Shaping a helical minibinder against an IPT/TIG domain

The target is an IPT/TIG domain-containing protein from Gloeobacter kilaueensis, and the starting design is a helical minibinder of 69 residues. All structures and binding effects described here are predicted by computer, not measured at the bench.

Target sequence: MTMAVTGVAAIITSGNAFAYSVTSCTPPPPEIPLNPGATITVAGSGLSQTAQVVFNAPFPVGGGLAPFQIVNDSKLIITVPQLSGGAYRIFLSNNKPFGQGYATAQCEGYYQVASPPPGP

Starting design: MTIDELKQMLLRLMRKGRRASRRDRREFERAFRELGEELERSGRLSRRDRFELVSIAGEYRAFVEEMAA

Structure prediction before any mutation:
Amino acid sequence: MTMAVTGVAAIITSGNAFAYSVTSCTPPPPEIPLNPGATITVAGSGLSQTAQVVFNAPFPVGGGLAPFQIVNDSKLIITVPQLSGGAYRIFLSNNKPFGQGYATAQCEGYYQVASPPPGP
Amino acid sequence: MTIDELKQMLLRLMRKGRRASRRDRREFERAFRELGEELERSGRLSRRDRFELVSIAGEYRAFVEEMAA
């Protein structure tokens, strides 16, 4: 039996959370850290609603917003932002109000991001 | 309520783990929604605040999924 991934937390929907989801992220987390500027392709549903993509390291480490390009409702391209080197989760959120239809989705696993090179 | 207070609420919930009740989770969800709505309505939802709220929501969802496994 194939388990359906219900990737949306119940905390933020008044009704229809399954409309916003991620099915896969390509590449999956590689063993070699990604450099800033690398891309990750997201497949899913409802992705035309995407308003934010974040790279998040657990407390107290930070992270940041990532640039992204919506290709269509099932495909989105993330650009890895310049961050402190480390392991990050990738969360996406839609553009709905926090009280009405707000939803999140995620890429599976932790993505290693390379430290930026030393400055000039 | 501040975003830092919401983070602390999430941390307390996560420390309970499987002992967190449905009431505990509903209280967190309500706090998240109310803070997010207030920041949106007041125009005080900065870029930093958006990052923080998305991160909090994502971590909460991951916690709930882990507990359901």

The binder initially lays its third helix across the target's strands. Binder F51 rests on target V54, G63, G64 and L65, while binder S55 and E59 hydrogen-bond to target N56. From the second helix, binder F32, E37 and E40 gather around F98, an aromatic residue in a target loop. Each round makes substitutions in the best design so far, the incumbent, and is judged against it.

Round 1 introduces F28L and A57K, and the variant is predicted to be an improved binder. Binder position 28, in helix 2, has no lasting target contact with either side chain. In helix 3, A57 only grazes target Y102 and T104, whereas K57 lies against them. Lysine's long hydrocarbon stem suits an aromatic surface and may explain the gain, though it is not tested alone. Both substitutions are carried forward.

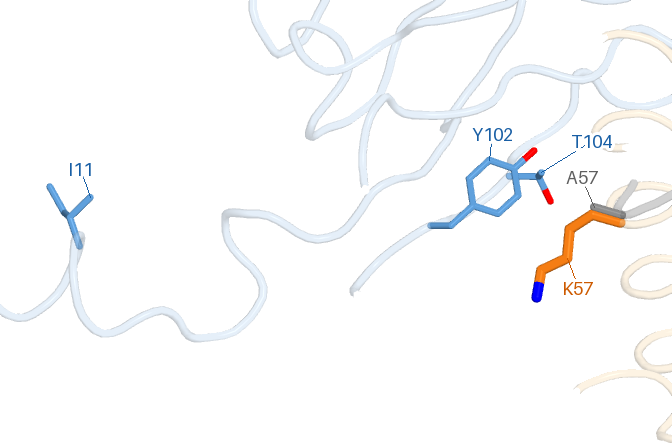
A57K near target Y102 and T104, with the old side chain gray, the new one orange and target residues blue. In every panel, a dashed line is a polar contact in that particular model; only those that persist from model to model count as bonds in the text.

Round 2 pairs E40V with S55E, which reduces predicted affinity. Binder V40 still touches target F98, although binder E37 no longer does. Binder E55 lies against target N56 and F59 but lacks the serine's hydrogen bond to N56. A small hydroxyl may suit that spot better than a longer, charged side chain. The incumbent stays.

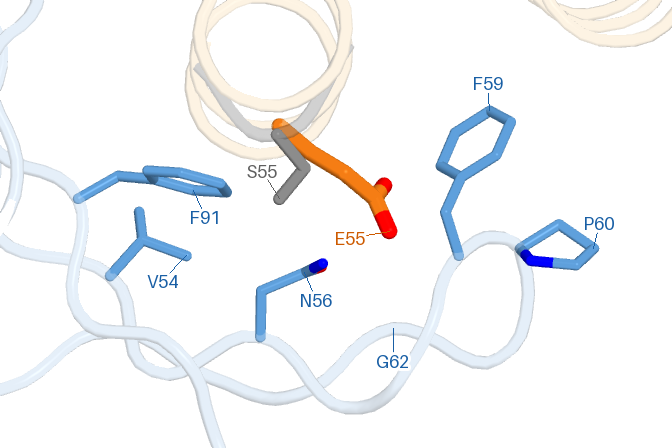
S55E with target V54, N56, F59 and F91.

In round 3, G36Y, I56D and E59Q make a far poorer binder in the model. No reliable bound arrangement emerges, so only the old contacts offer clues. Binder G36 sits at the edge of target F98, and binder I56 brushes target F59. Binder E59 bonds to target N56 and forms a salt bridge with target R89. Neutral glutamine cannot keep that charge pairing, which is one possible cause.

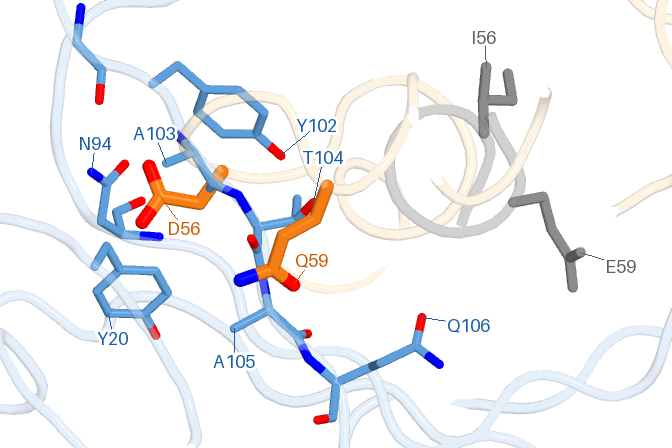
E59Q and I56D, with the variant laid onto the incumbent's pose and target Y102, T104 and Q106 among the residues drawn.

After G36E, F51N and S55L in round 4, the binder is expected to bind much more loosely, and its placement is uncertain. Leucine cannot reproduce the hydrogen bond from binder S55 to target N56, asparagine replaces the ring resting on target V54 and L65, and glutamate adds bulk and charge near target F98. Their effects cannot be separated.

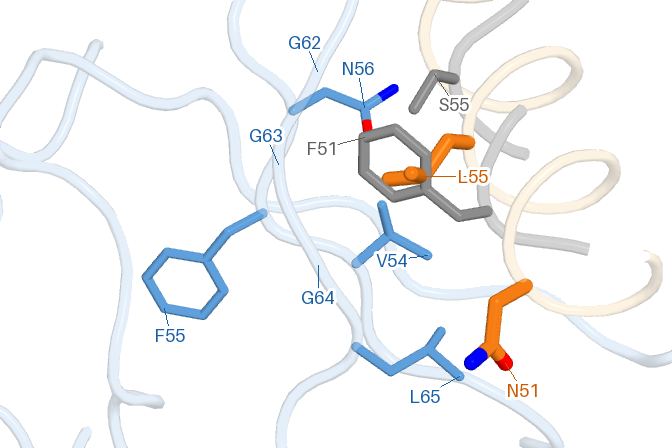
S55L and F51N with target V54, N56 and L65.

Round 5 combines I56K and E59L, and the computed effect is very harmful. Again there is no dependable pose. Leucine at binder position 59 could still cover target F91, but it offers neither a hydrogen bond to target N56 nor a charge for target R89. Binder K56 also puts a charge where isoleucine brushed the nonpolar target F59.

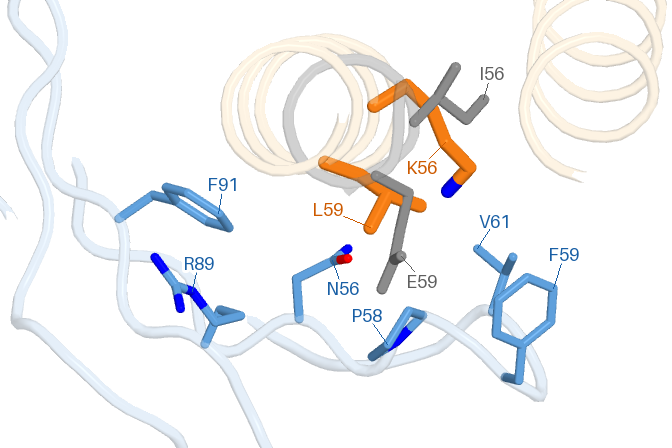
E59L and I56K with target N56, F59, R89 and F91.

Round 6 brings R50S and F51A, and this variant is predicted to bind more strongly. Binder S50 hydrogen-bonds to target Q52, which the arginine merely leaned on. Binder A51 gives up the ring's contacts with target V54, G63 and G64 but keeps L65, and the backbone at binder positions 47 and 51 now bonds to target Q52. Smaller side chains plausibly let helix 3 settle against this strand, outweighing the contacts helix 2 loses with target G99. Both substitutions join the incumbent.

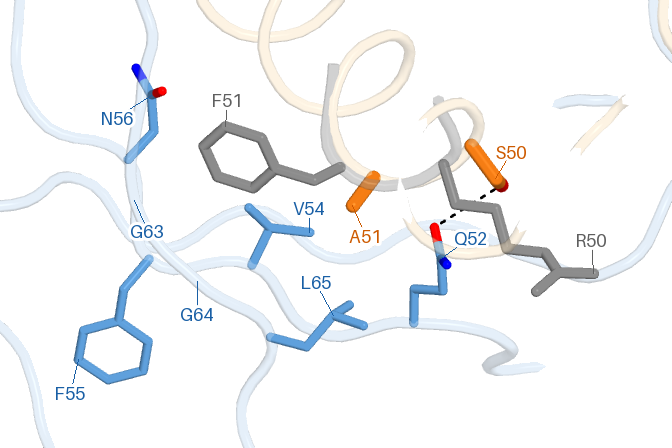
F51A and R50S with target Q52, V54 and L65.

Round 7 tests E59F and R61A, which yield a compromised binder in the prediction. Binder F59 spreads over the target from N56 to F59 and onto R89 and F91, but the glutamate's hydrogen bond and salt bridge are gone. Binder A61 loses the arginine's hydrogen bonding to target T104 and only skims target Q106. Broader contact apparently does not repay the lost polar pairing. The incumbent stays.

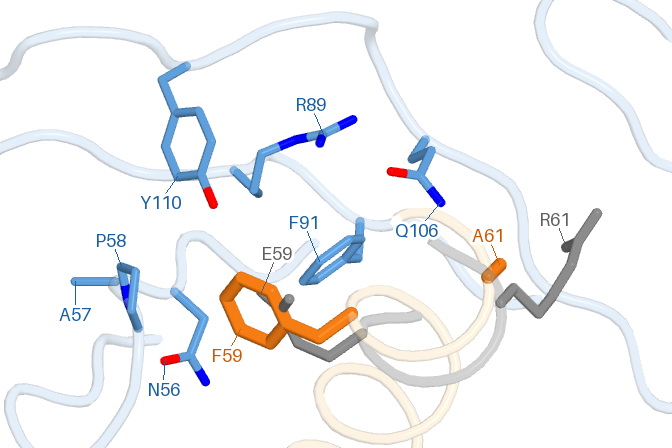
E59F and R61A with target N56, R89, F91 and Q106.

The L53F and S55F substitutions of round 8 sharply reduce predicted affinity, leaving no trustworthy pose. In the incumbent, binder L53 nestles against target F98 and binder S55 bonds to target N56. Large rings may not fit these places, and phenylalanine cannot replace serine's hydroxyl.

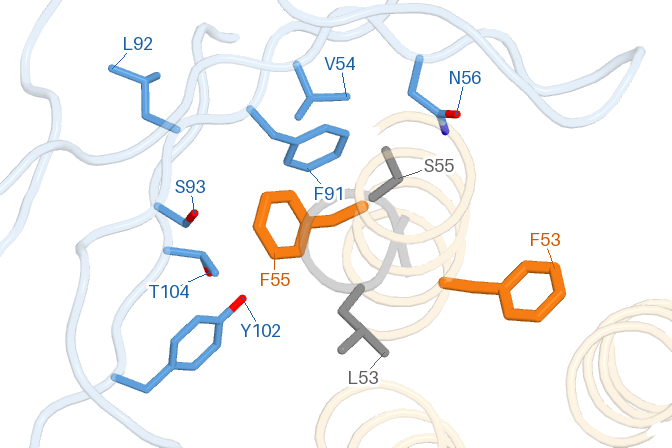
S55F and L53F with target V54, N56, F91 and Y102.

In round 9, M14I, E37Q and E65R make a better binder in the model. Binder position 14, in helix 1, still makes no persistent target contact. Binder Q37 keeps its place against target F98 and adds a hydrogen bond to its backbone; an amide can donate such a bond, which a carboxylate cannot. Binder R65 forms a salt bridge with target E108, which the old glutamate would tend to repel, and binder E66 now pairs with target R89. Either region could supply the gain, and all three substitutions are kept.

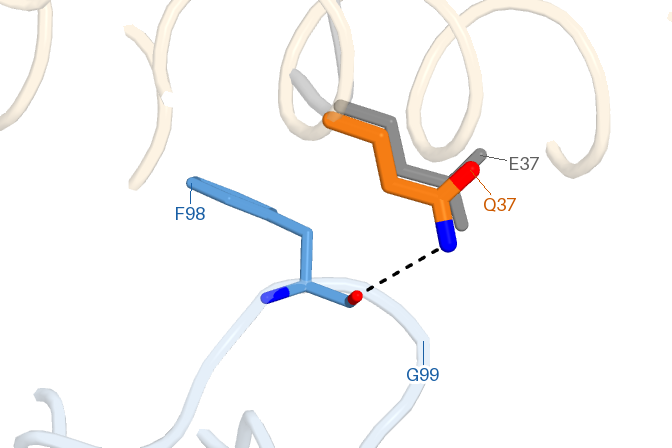
E37Q with target F98 and G99.

After L11I, Q37Y and L45M in round 10, the binder is expected to bind more loosely. Binder position 11 touches target F59 either way, and binder M45 reaches target F98 better than leucine did. Binder Y37, however, loses the hydrogen bond to that residue's backbone and hardly meets its ring, while binder V54 slips off target F91. The lost amide is a reasonable suspect, and the incumbent stays.

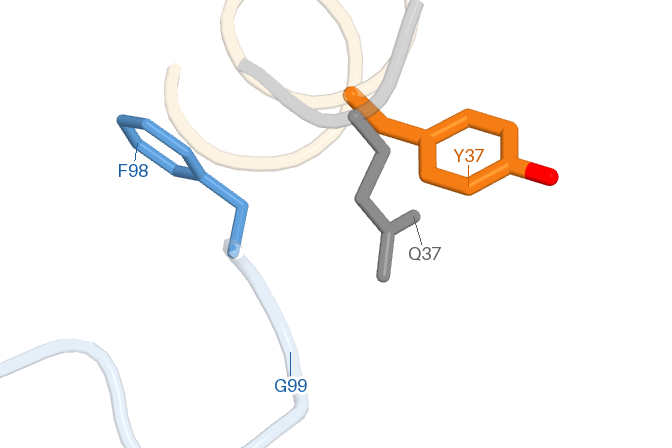
Q37Y with target F98 and G99.

Round 11 introduces L45W, R47N and S55H, with a strongly harmful predicted effect. The model cannot place the binder with confidence. Tryptophan adds bulk to the binder loop near target F98, and asparagine shortens a side chain that rested on target L65. Histidine can form hydrogen bonds, but may be too large to take serine's place at target N56. Every replacement of binder S55 has fared worse, though always alongside other substitutions.

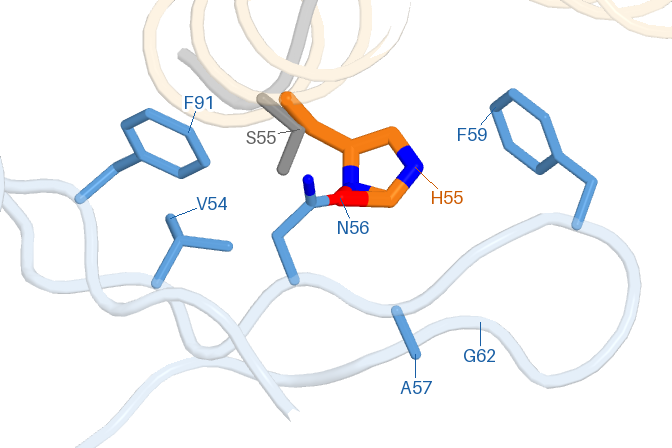
S55H with target V54, N56, F59 and F91.

The L10W and K57H variant of round 12 is predicted to bind less strongly. Binder W10 just reaches target V61. Binder H57 keeps lysine's contacts with target Y102 and T104, adds A103 and hydrogen-bonds to T104. Meanwhile binder R61 loses its bond to the T104 side chain and binder V54 leaves target F91. A local gain may therefore cost the helix its fit elsewhere, and K57 is retained.

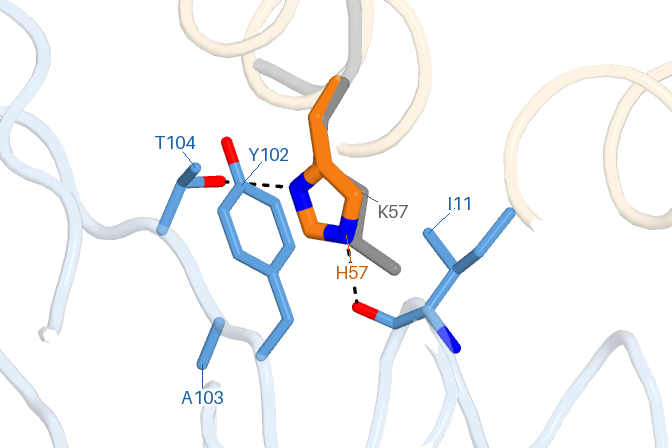
K57H with target Y102, A103 and T104, the old binder laid onto the new pose.

Round 13 pairs G36D with L39K, giving a severely compromised binder in the prediction. Binder D36 touches target P97 and bonds to the backbone of target F98, but binder Q37 loses its hold on F98 and binder F32 leaves target Y102. A side chain at position 36 seems to rearrange how helix 2 meets the loop. Binder position 39 makes no regular target contact, although a lysine there could disturb the binder's own packing.

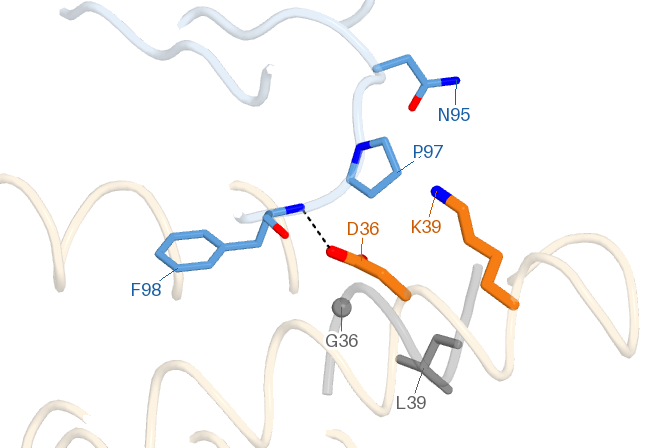
G36D and L39K with target N95, P97 and F98.

The L11I and R61S substitutions of round 14 are about neutral for predicted affinity. Binder I11 keeps the contact with target F59. Binder S61 loses the hydrogen bonding to target T104, while binder L45 and V54 gain contact with target F98 and Q52, respectively. The arginine's bonds thus appear dispensable here, which points toward E59F as the costlier change in round 7. The incumbent stays.

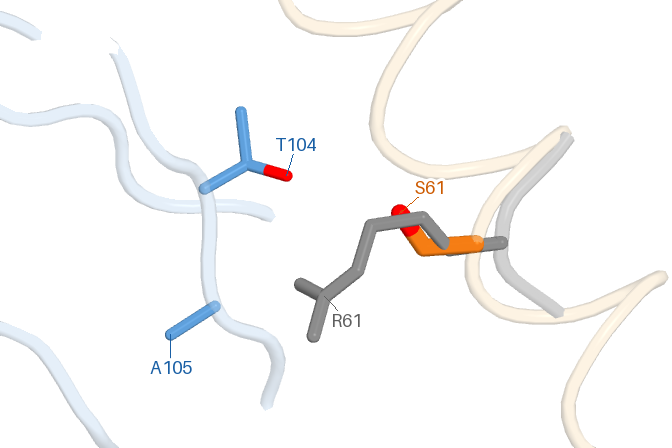
R61S with target T104 and A105.

In round 15, S50H, V54I and G58K make a much poorer binder in the model, with no credible pose. All three enlarge residues on the contact face of helix 3: S50 bonds to target Q52, V54 sits among target V54, F91 and S93, and G58 lies by target F91 and Q106. Crowding is a likely explanation, but no single substitution can be blamed.

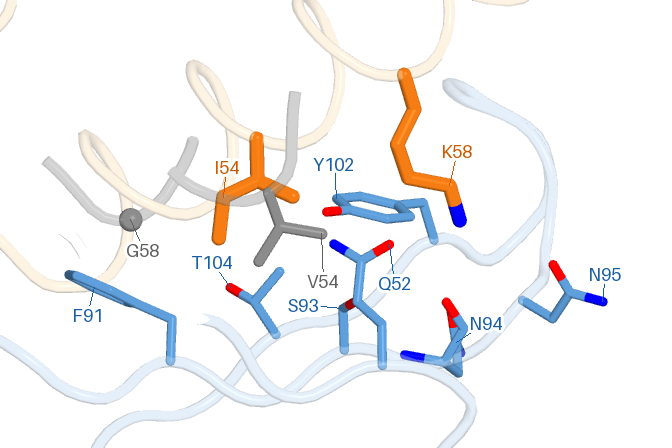
V54I and G58K with target Q52, F91, S93 and T104.

After A51Y and R61L in round 16, the binder is expected to bind far more loosely. Binder Y51 covers target V54, G64 and L65, much as the original phenylalanine did, but the backbone bonds from binder positions 47 and 51 to target Q52 vanish. Binder V54 also leaves target F91, and binder L61 only grazes target T104. Since losing R61 was tolerated in round 14, the ring is the likelier cause, perhaps propping the helix off the strand.

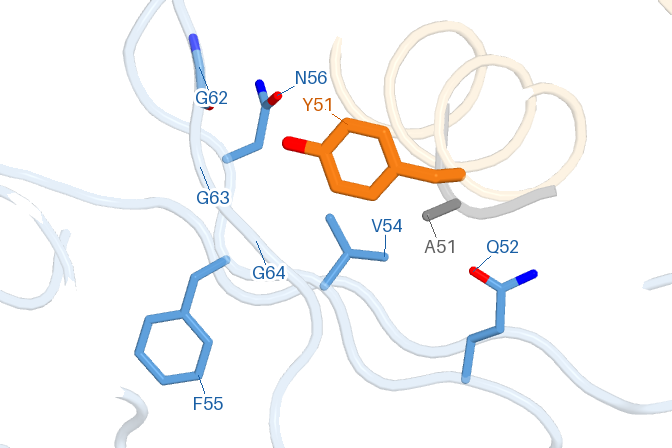
A51Y with target Q52, V54 and G64.

The best design overall is the incumbent from round 9, carrying M14I, F28L, E37Q, R50S, F51A, A57K and E65R. It is predicted to bind far better than the starting design, with a confidently modelled interface.

Final design: MTIDELKQMLLRLIRKGRRASRRDRRELERAFRELGQELERSGRLSRRDSAELVSIKGEYRAFVREMAA

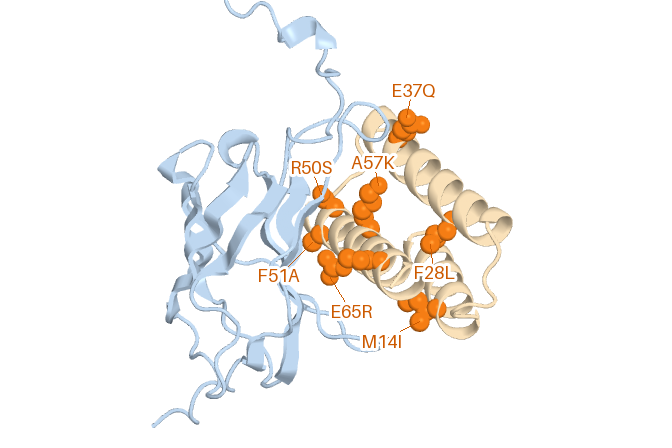
The final complex, with the target pale blue, the binder pale orange and side chains that differ from the start as orange spheres.

For this target, the predictions favor a third helix lying close to the strands, with compact side chains on its contact face. Binder S50 and A51 suit target Q52, binder V54 covers target V54, F91 and S93, and binder S55 supplies a small hydroxyl for target N56. Longer side chains serve farther along: lysine at binder position 57 against target Y102 and T104, glutamates at 59 and 66 for target R89, and arginine at 65 for target E108. Binder positions 11 and 61 appear more tolerant.

Around target F98, the predictions favor nonpolar contact from binder F32 and L53, backbone hydrogen bonding from binder Q37 and E40, and glycine at binder position 36. They disfavor larger side chains at binder positions 36, 51 and 55, loss of the negative charge at 59, and added contact that displaces existing hydrogen bonds. Because the substitutions come in groups, each of these preferences remains an inference.